The binder covers a mostly helical face of a zeta toxin domain-containing protein from Fastidiosibacteraceae, where exposed leucines and a tyrosine lie beside lysine and arginine side chains. All structures and outcomes here are model predictions, so experiments could show different effects on binding.

Target sequence: MNTTINHFVMQSIQVSADNAPIAIFLLGANGSGKSSLRAYLDLSNIQTNIDPDALNRIAMLKNKDNPLIFASKQAITLYKAALDNSLNTCMESTFSGKSILSRILRAKQQGYRTVCYFMGLESVELNIERVAHRVKKGGHDIATELIIKRYDESVANLINHHYLFDELHVIDNSLDYYRLQFSRYQDQAVQYEKILPWANGIYRQIN

Starting design, an 81-residue minibinder: SKAAARKGIKETRKFQKDMKNPAAKADLQKLLDAAENVLKTGTKAAKEQAMKNLEKLFEEHDEDISIEQSRIILLMMLALL

The binder meets this face with helices 3 and 4 and the loop between them. Edits always refer to the binder, and any residue numbered above 81 belongs to the target. Each variant is built on and compared with the working design, meaning the best one so far.

The predicted effect of D62N+L74I on affinity is strongly detrimental. In the working design, Asp62 forms a salt bridge with the target's Lys98 and hydrogen-bonds to its backbone, while Leu74 on helix 4 nestles against Leu101, Leu105, His161 and Tyr163. The variant cannot be placed reliably on the target. Asparagine removes the charge and isoleucine branches closer to the backbone, so either could be responsible.

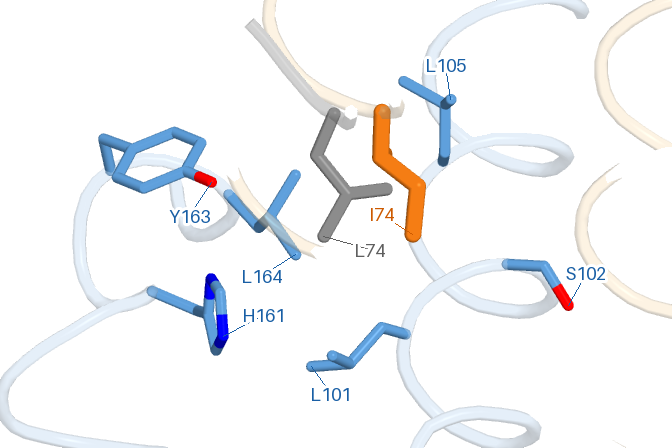
L74I overlaid on the earlier pose near Leu101, Leu105, His161 and Tyr163, with the old side chain gray, the new one orange and target residues blue. Only one of the repeated predictions is pictured each time, with dashes for its possible hydrogen bonds; the description keeps to bonds found in a majority of the models.

Between the working design and M51Q+R71P, the better predicted binder is the working design, by far. Met51 on helix 3 lies against Leu105, Arg106 and Gln109, and Arg71 rests on His161 and Tyr163. No dependable binding mode emerges after the edits. Glutamine makes a greasy contact polar, and proline probably distorts helix 4.

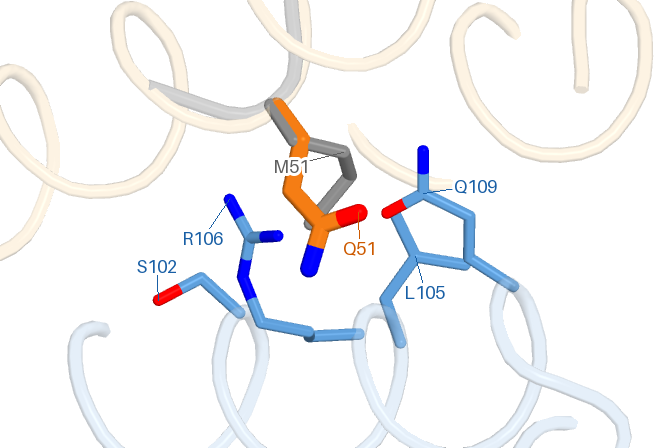
M51Q overlaid on the earlier pose, beside the target's Leu105, Arg106 and Gln109.

Predicted affinity after S70D+L75I turns out much lower. On helix 4, Ser70 tucks against Lys98 and hydrogen-bonds to His161, and Leu75 touches Tyr163. The variant's position is uncertain. Aspartate might seem a good partner for lysine, but it may be too large or too costly to bury here. Isoleucine could also fit the tyrosine less well.

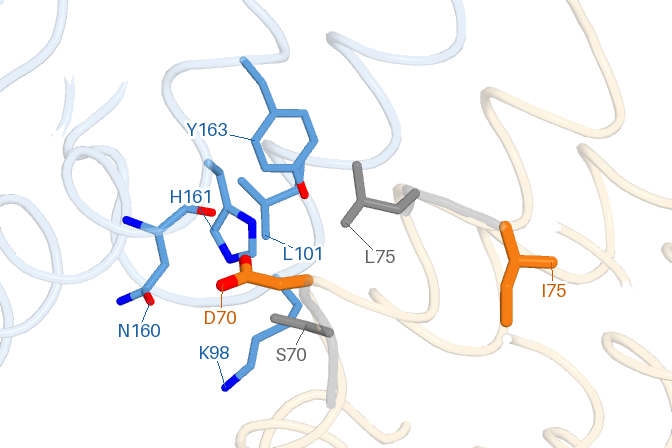
S70D and L75I overlaid on the earlier pose, near the target's Lys98, His161 and Tyr163.

Against the working design, I67V+M77E is predicted to bind far more weakly. Ile67 at the start of helix 4 contacts Ala156, Asn157 and Asn160, and Met77 leans on Leu105. The edited binder finds no convincing placement. Valine shortens the reach of one contact, while glutamate would put a charge against a target leucine.

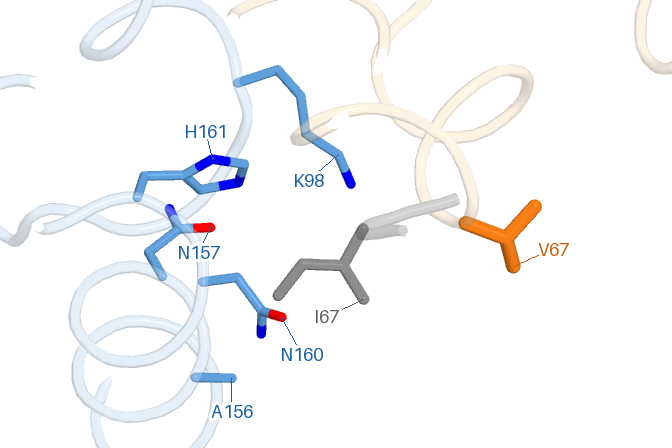
I67V overlaid on the earlier pose, facing the target's Ala156, Asn157 and Asn160.

For E48P+M77W, essentially no effect on affinity is expected. Glu48 on helix 3 forms a salt bridge with Arg106, whereas Pro48 makes no lasting contact. Trp77 rests on Leu105 as methionine does, though Leu74 and Leu81 lose touch with that leucine, and Asp62 with Gly97. This suggests that the Glu48 bridge is dispensable and that position 77 accepts hydrophobic bulk, although the edits could be offsetting each other. The working design stays.

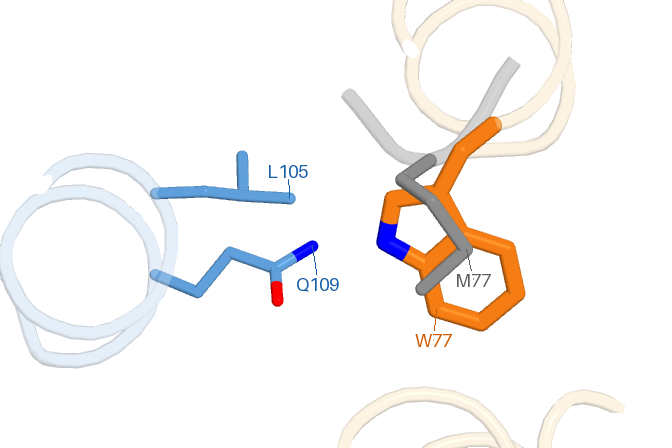
M77W beside the target's Leu105 and Gln109.

Of the working design and D62Y+L81Y, the former is modelled as much the better binder. Tyr62 still lies against Gly97 and Lys98, but the salt bridge and hydrogen bond are gone. At the binder's C-terminus, Tyr81 keeps leucine's contact with Gln109 and loses Leu105. The whole binder shifts, separating Met51 from Gln109 and Ile67 from Ala156. Aromatic bulk seems a poor substitute at one or both sites.

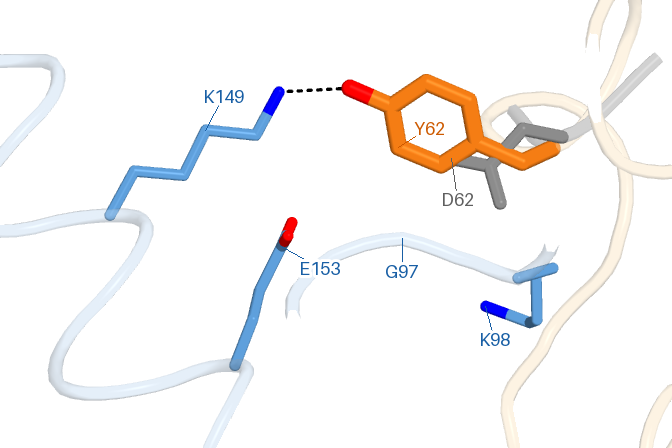
D62Y with the target's Gly97, Lys98, Lys149 and Glu153.

Following E55K+L75F, computed affinity drops sharply. Glu55 on helix 3 pairs with Arg106, and Leu75 sits against Tyr163. No trustworthy complex is obtained for the variant. Lysine would turn attraction to the arginine into repulsion, a plausible cause, although phenylalanine may also crowd the tyrosine.

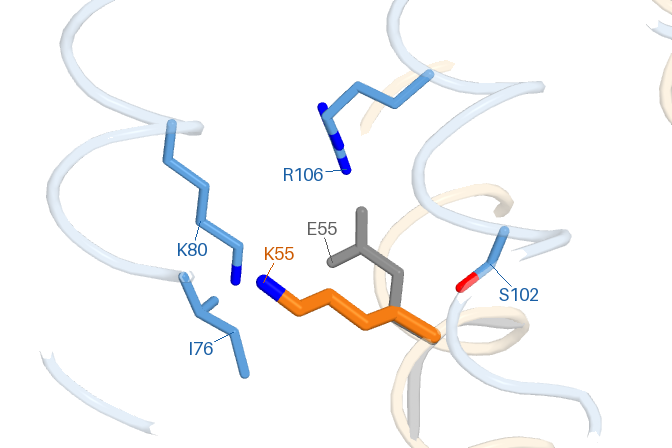
E55K overlaid on the earlier pose, near the target's Ser102 and Arg106.

L74I+L81I is expected to be far weaker than the working design. Both original leucines touch the target's Leu105, with Leu74 also reaching Leu101, His161 and Tyr163. The variant has no well-defined placement. Since these edits preserve size and hydrophobicity, side-chain shape or isoleucine's lower helix preference probably matters. L74I features in both this loss and the first, making it suspect, but it is never tested alone.

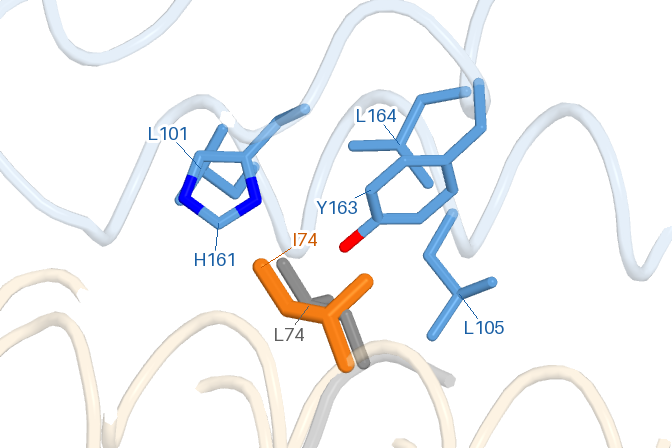
L74I overlaid on the earlier pose, among the target's Leu101, Leu105, His161, Tyr163 and Leu164.

The modelled effect of D62Y+R71Q on affinity is severely detrimental. Tyrosine again removes the carboxylate that holds Lys98, and glutamine shortens the side chain lying across His161 and Tyr163. This time the binder's location is unresolved. The result fits a need for Asp62, without clearing R71Q.

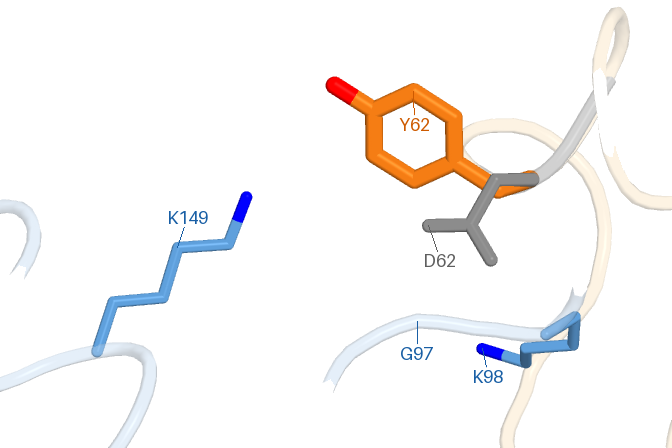
D62Y overlaid on the earlier pose, near the target's Gly97, Lys98 and Lys149.

Between the working design and E48Y+I65D, the predictions heavily favor the working design. Glu48 pairs with Arg106, and Ile65 in the connecting loop hydrogen-bonds to Lys98 through its backbone. The variant yields no reliable arrangement. Because the Glu48 bridge can be lost with little change in E48P+M77W, I65D looks the likelier cause. Aspartate has the same backbone atoms, but might reshape the loop that presents them.

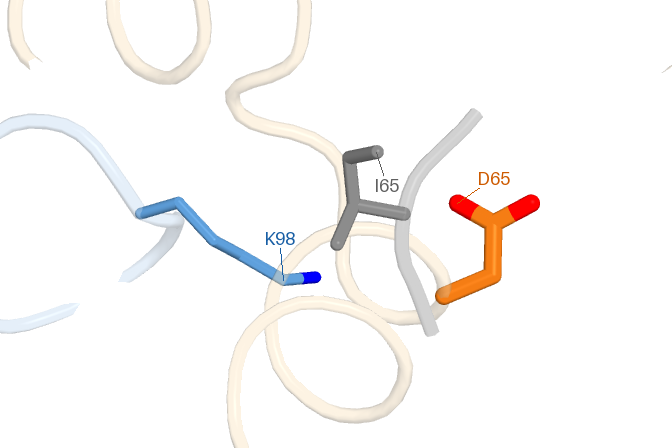
I65D overlaid on the earlier pose, next to the target's Lys98.

With M51R+I67T, predicted affinity comes out much lower. Met51 touches Leu105, Arg106 and Gln109, while Ile67 covers Ala156 and the neighboring asparagines. Where the variant would sit is unclear. Arginine would bring a positive charge close to Arg106, and threonine is smaller and more polar than isoleucine, so both contacts may suffer.

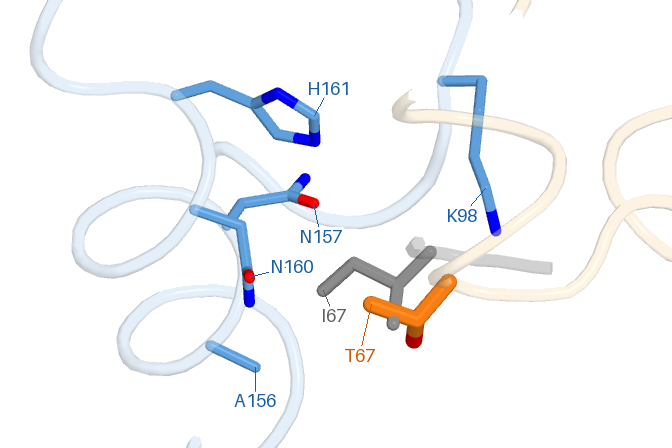
I67T overlaid on the earlier pose, facing the target's Ala156, Asn157 and Asn160.

Relative to the working design, E48Q+D62V is computed to be much weaker. The edits remove the acids that pair with Arg106 and Lys98, and the binder no longer settles into a credible position. Valine can supply neither a salt bridge nor a side-chain hydrogen bond. Given the earlier tolerance of proline at 48, losing Asp62 is the more probable explanation.

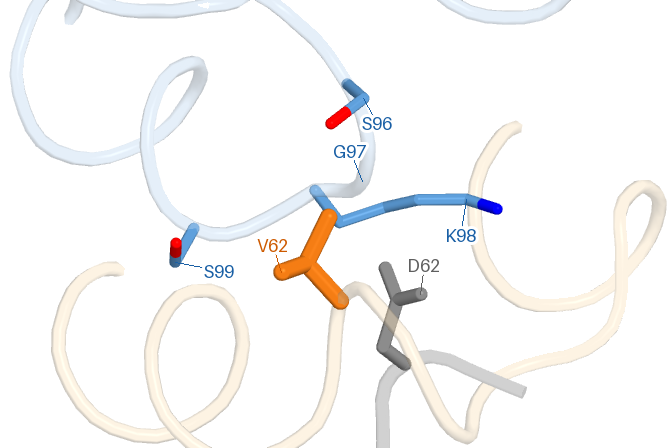
D62V overlaid on the earlier pose, beside the target's Ser96, Gly97, Lys98 and Ser99.

The predicted effect of S66T+L78Q on affinity is beneficial. Loop residue 66 only grazes Lys98, whether serine or threonine. On helix 4, Gln78 keeps leucine's contact with Tyr163 but gives up Leu105. Asp62 also loses its packing against Lys98, and Arg71 its contact with Tyr163. These contacts do not explain the gain. Threonine might steady the loop, but the edits are not separated. Both are carried forward into the new working design.

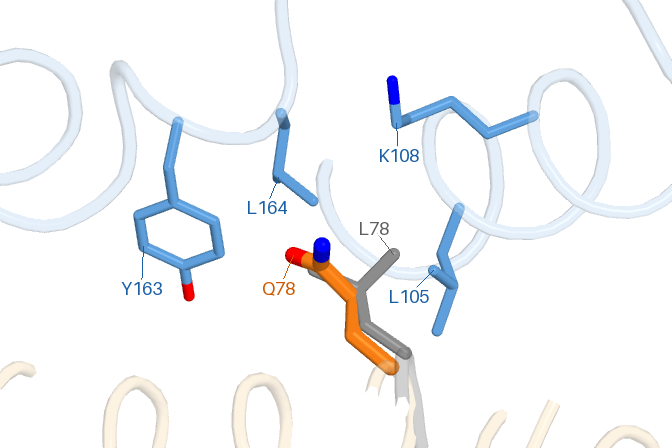
L78Q near the target's Leu105, Lys108, Tyr163 and Leu164.

Of this working design and K47T+K52P, the working design is by far the better predicted binder. Both lysines are on helix 3, with Lys47 just brushing Gln109 and Lys52 just brushing Arg106. The variant cannot be positioned with any certainty. Such marginal contacts hardly account for the loss. More likely, proline disrupts the helix that presents Met51 and Glu55.

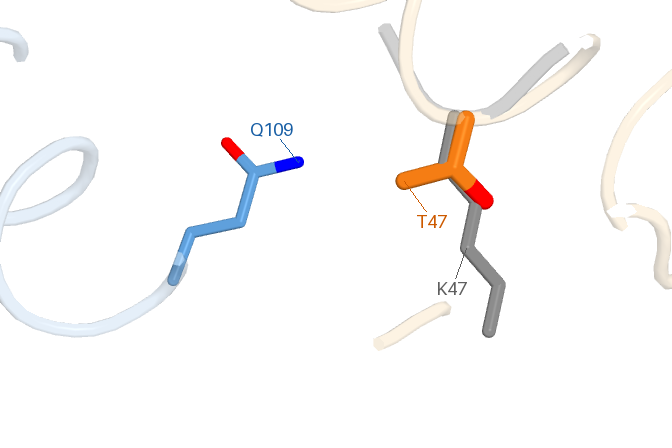
K47T overlaid on the earlier pose, near the target's Gln109.

After R13K+Q78L, predicted affinity turns out higher. Residue 13 on helix 1 makes no persistent target contact as either arginine or lysine. The restored Leu78 keeps Tyr163 and regains Leu105, which plausibly suits this nonpolar patch better than glutamine, though an indirect contribution from R13K cannot be excluded. Both edits are kept. The reversal also hints that S66T drives the earlier gain.

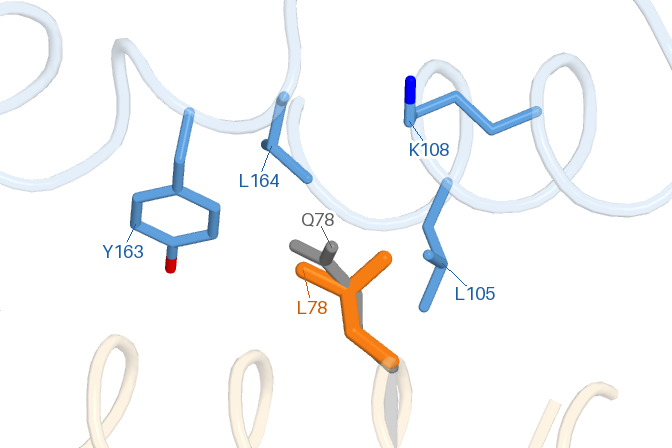
Q78L near the target's Leu105, Lys108, Tyr163 and Leu164.

That variant is the best overall. It differs from the start only by R13K+S66T, yet is predicted to bind far better, with a confidently modelled interface. Neither edit adds a substantial contact itself, so their influence is presumably indirect. The binder's Glu59 now touches Ser99 and forms a salt bridge with Arg103, and Asp62 gains a hydrogen bond from its own backbone to Lys98. The starting bridge between Glu63 and Lys149 is absent.

Final design: SKAAARKGIKETKKFQKDMKNPAAKADLQKLLDAAENVLKTGTKAAKEQAMKNLEKLFEEHDEDITIEQSRIILLMMLALL

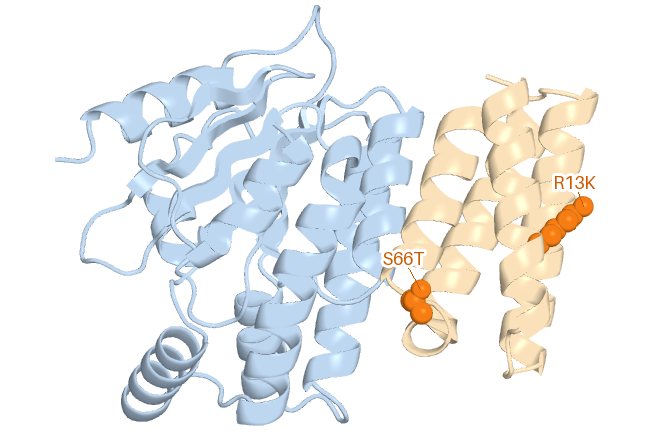
The final complex, with the target pale blue, the binder pale orange and side chains that differ from the start as orange spheres.

For this target, the predictions favor a hydrophobic center bordered by acids. Binder residues Met51, Leu74, Met77, Leu78 and Leu81 gather around the target's Leu105, with Leu74, Leu75 and Leu78 covering Tyr163. Leu54 meets Ser102, Phe58 meets Lys98 and Leu101, and Ile67 reaches Ala156 and Asn160. Along the basic edge, the favored design pairs Asp62 with Lys98, Glu55 with Arg106 and Glu59 with Arg103. It also keeps a small Ser70 bonded to His161, Arg71 against that histidine, and Ile65 and Thr66 in the loop beside Lys98. Positions 48, 77 and 78 appear to allow some latitude.

Because edits come in pairs, the warnings are inferences. The predictions argue against replacing Asp62, facing Arg106 with positive charge, putting charge at 65, 70 or 77, shrinking Ile67, making Met51 polar, or placing proline at 52 or 71. They also discourage treating isoleucine as interchangeable with the interface leucines, especially Leu74.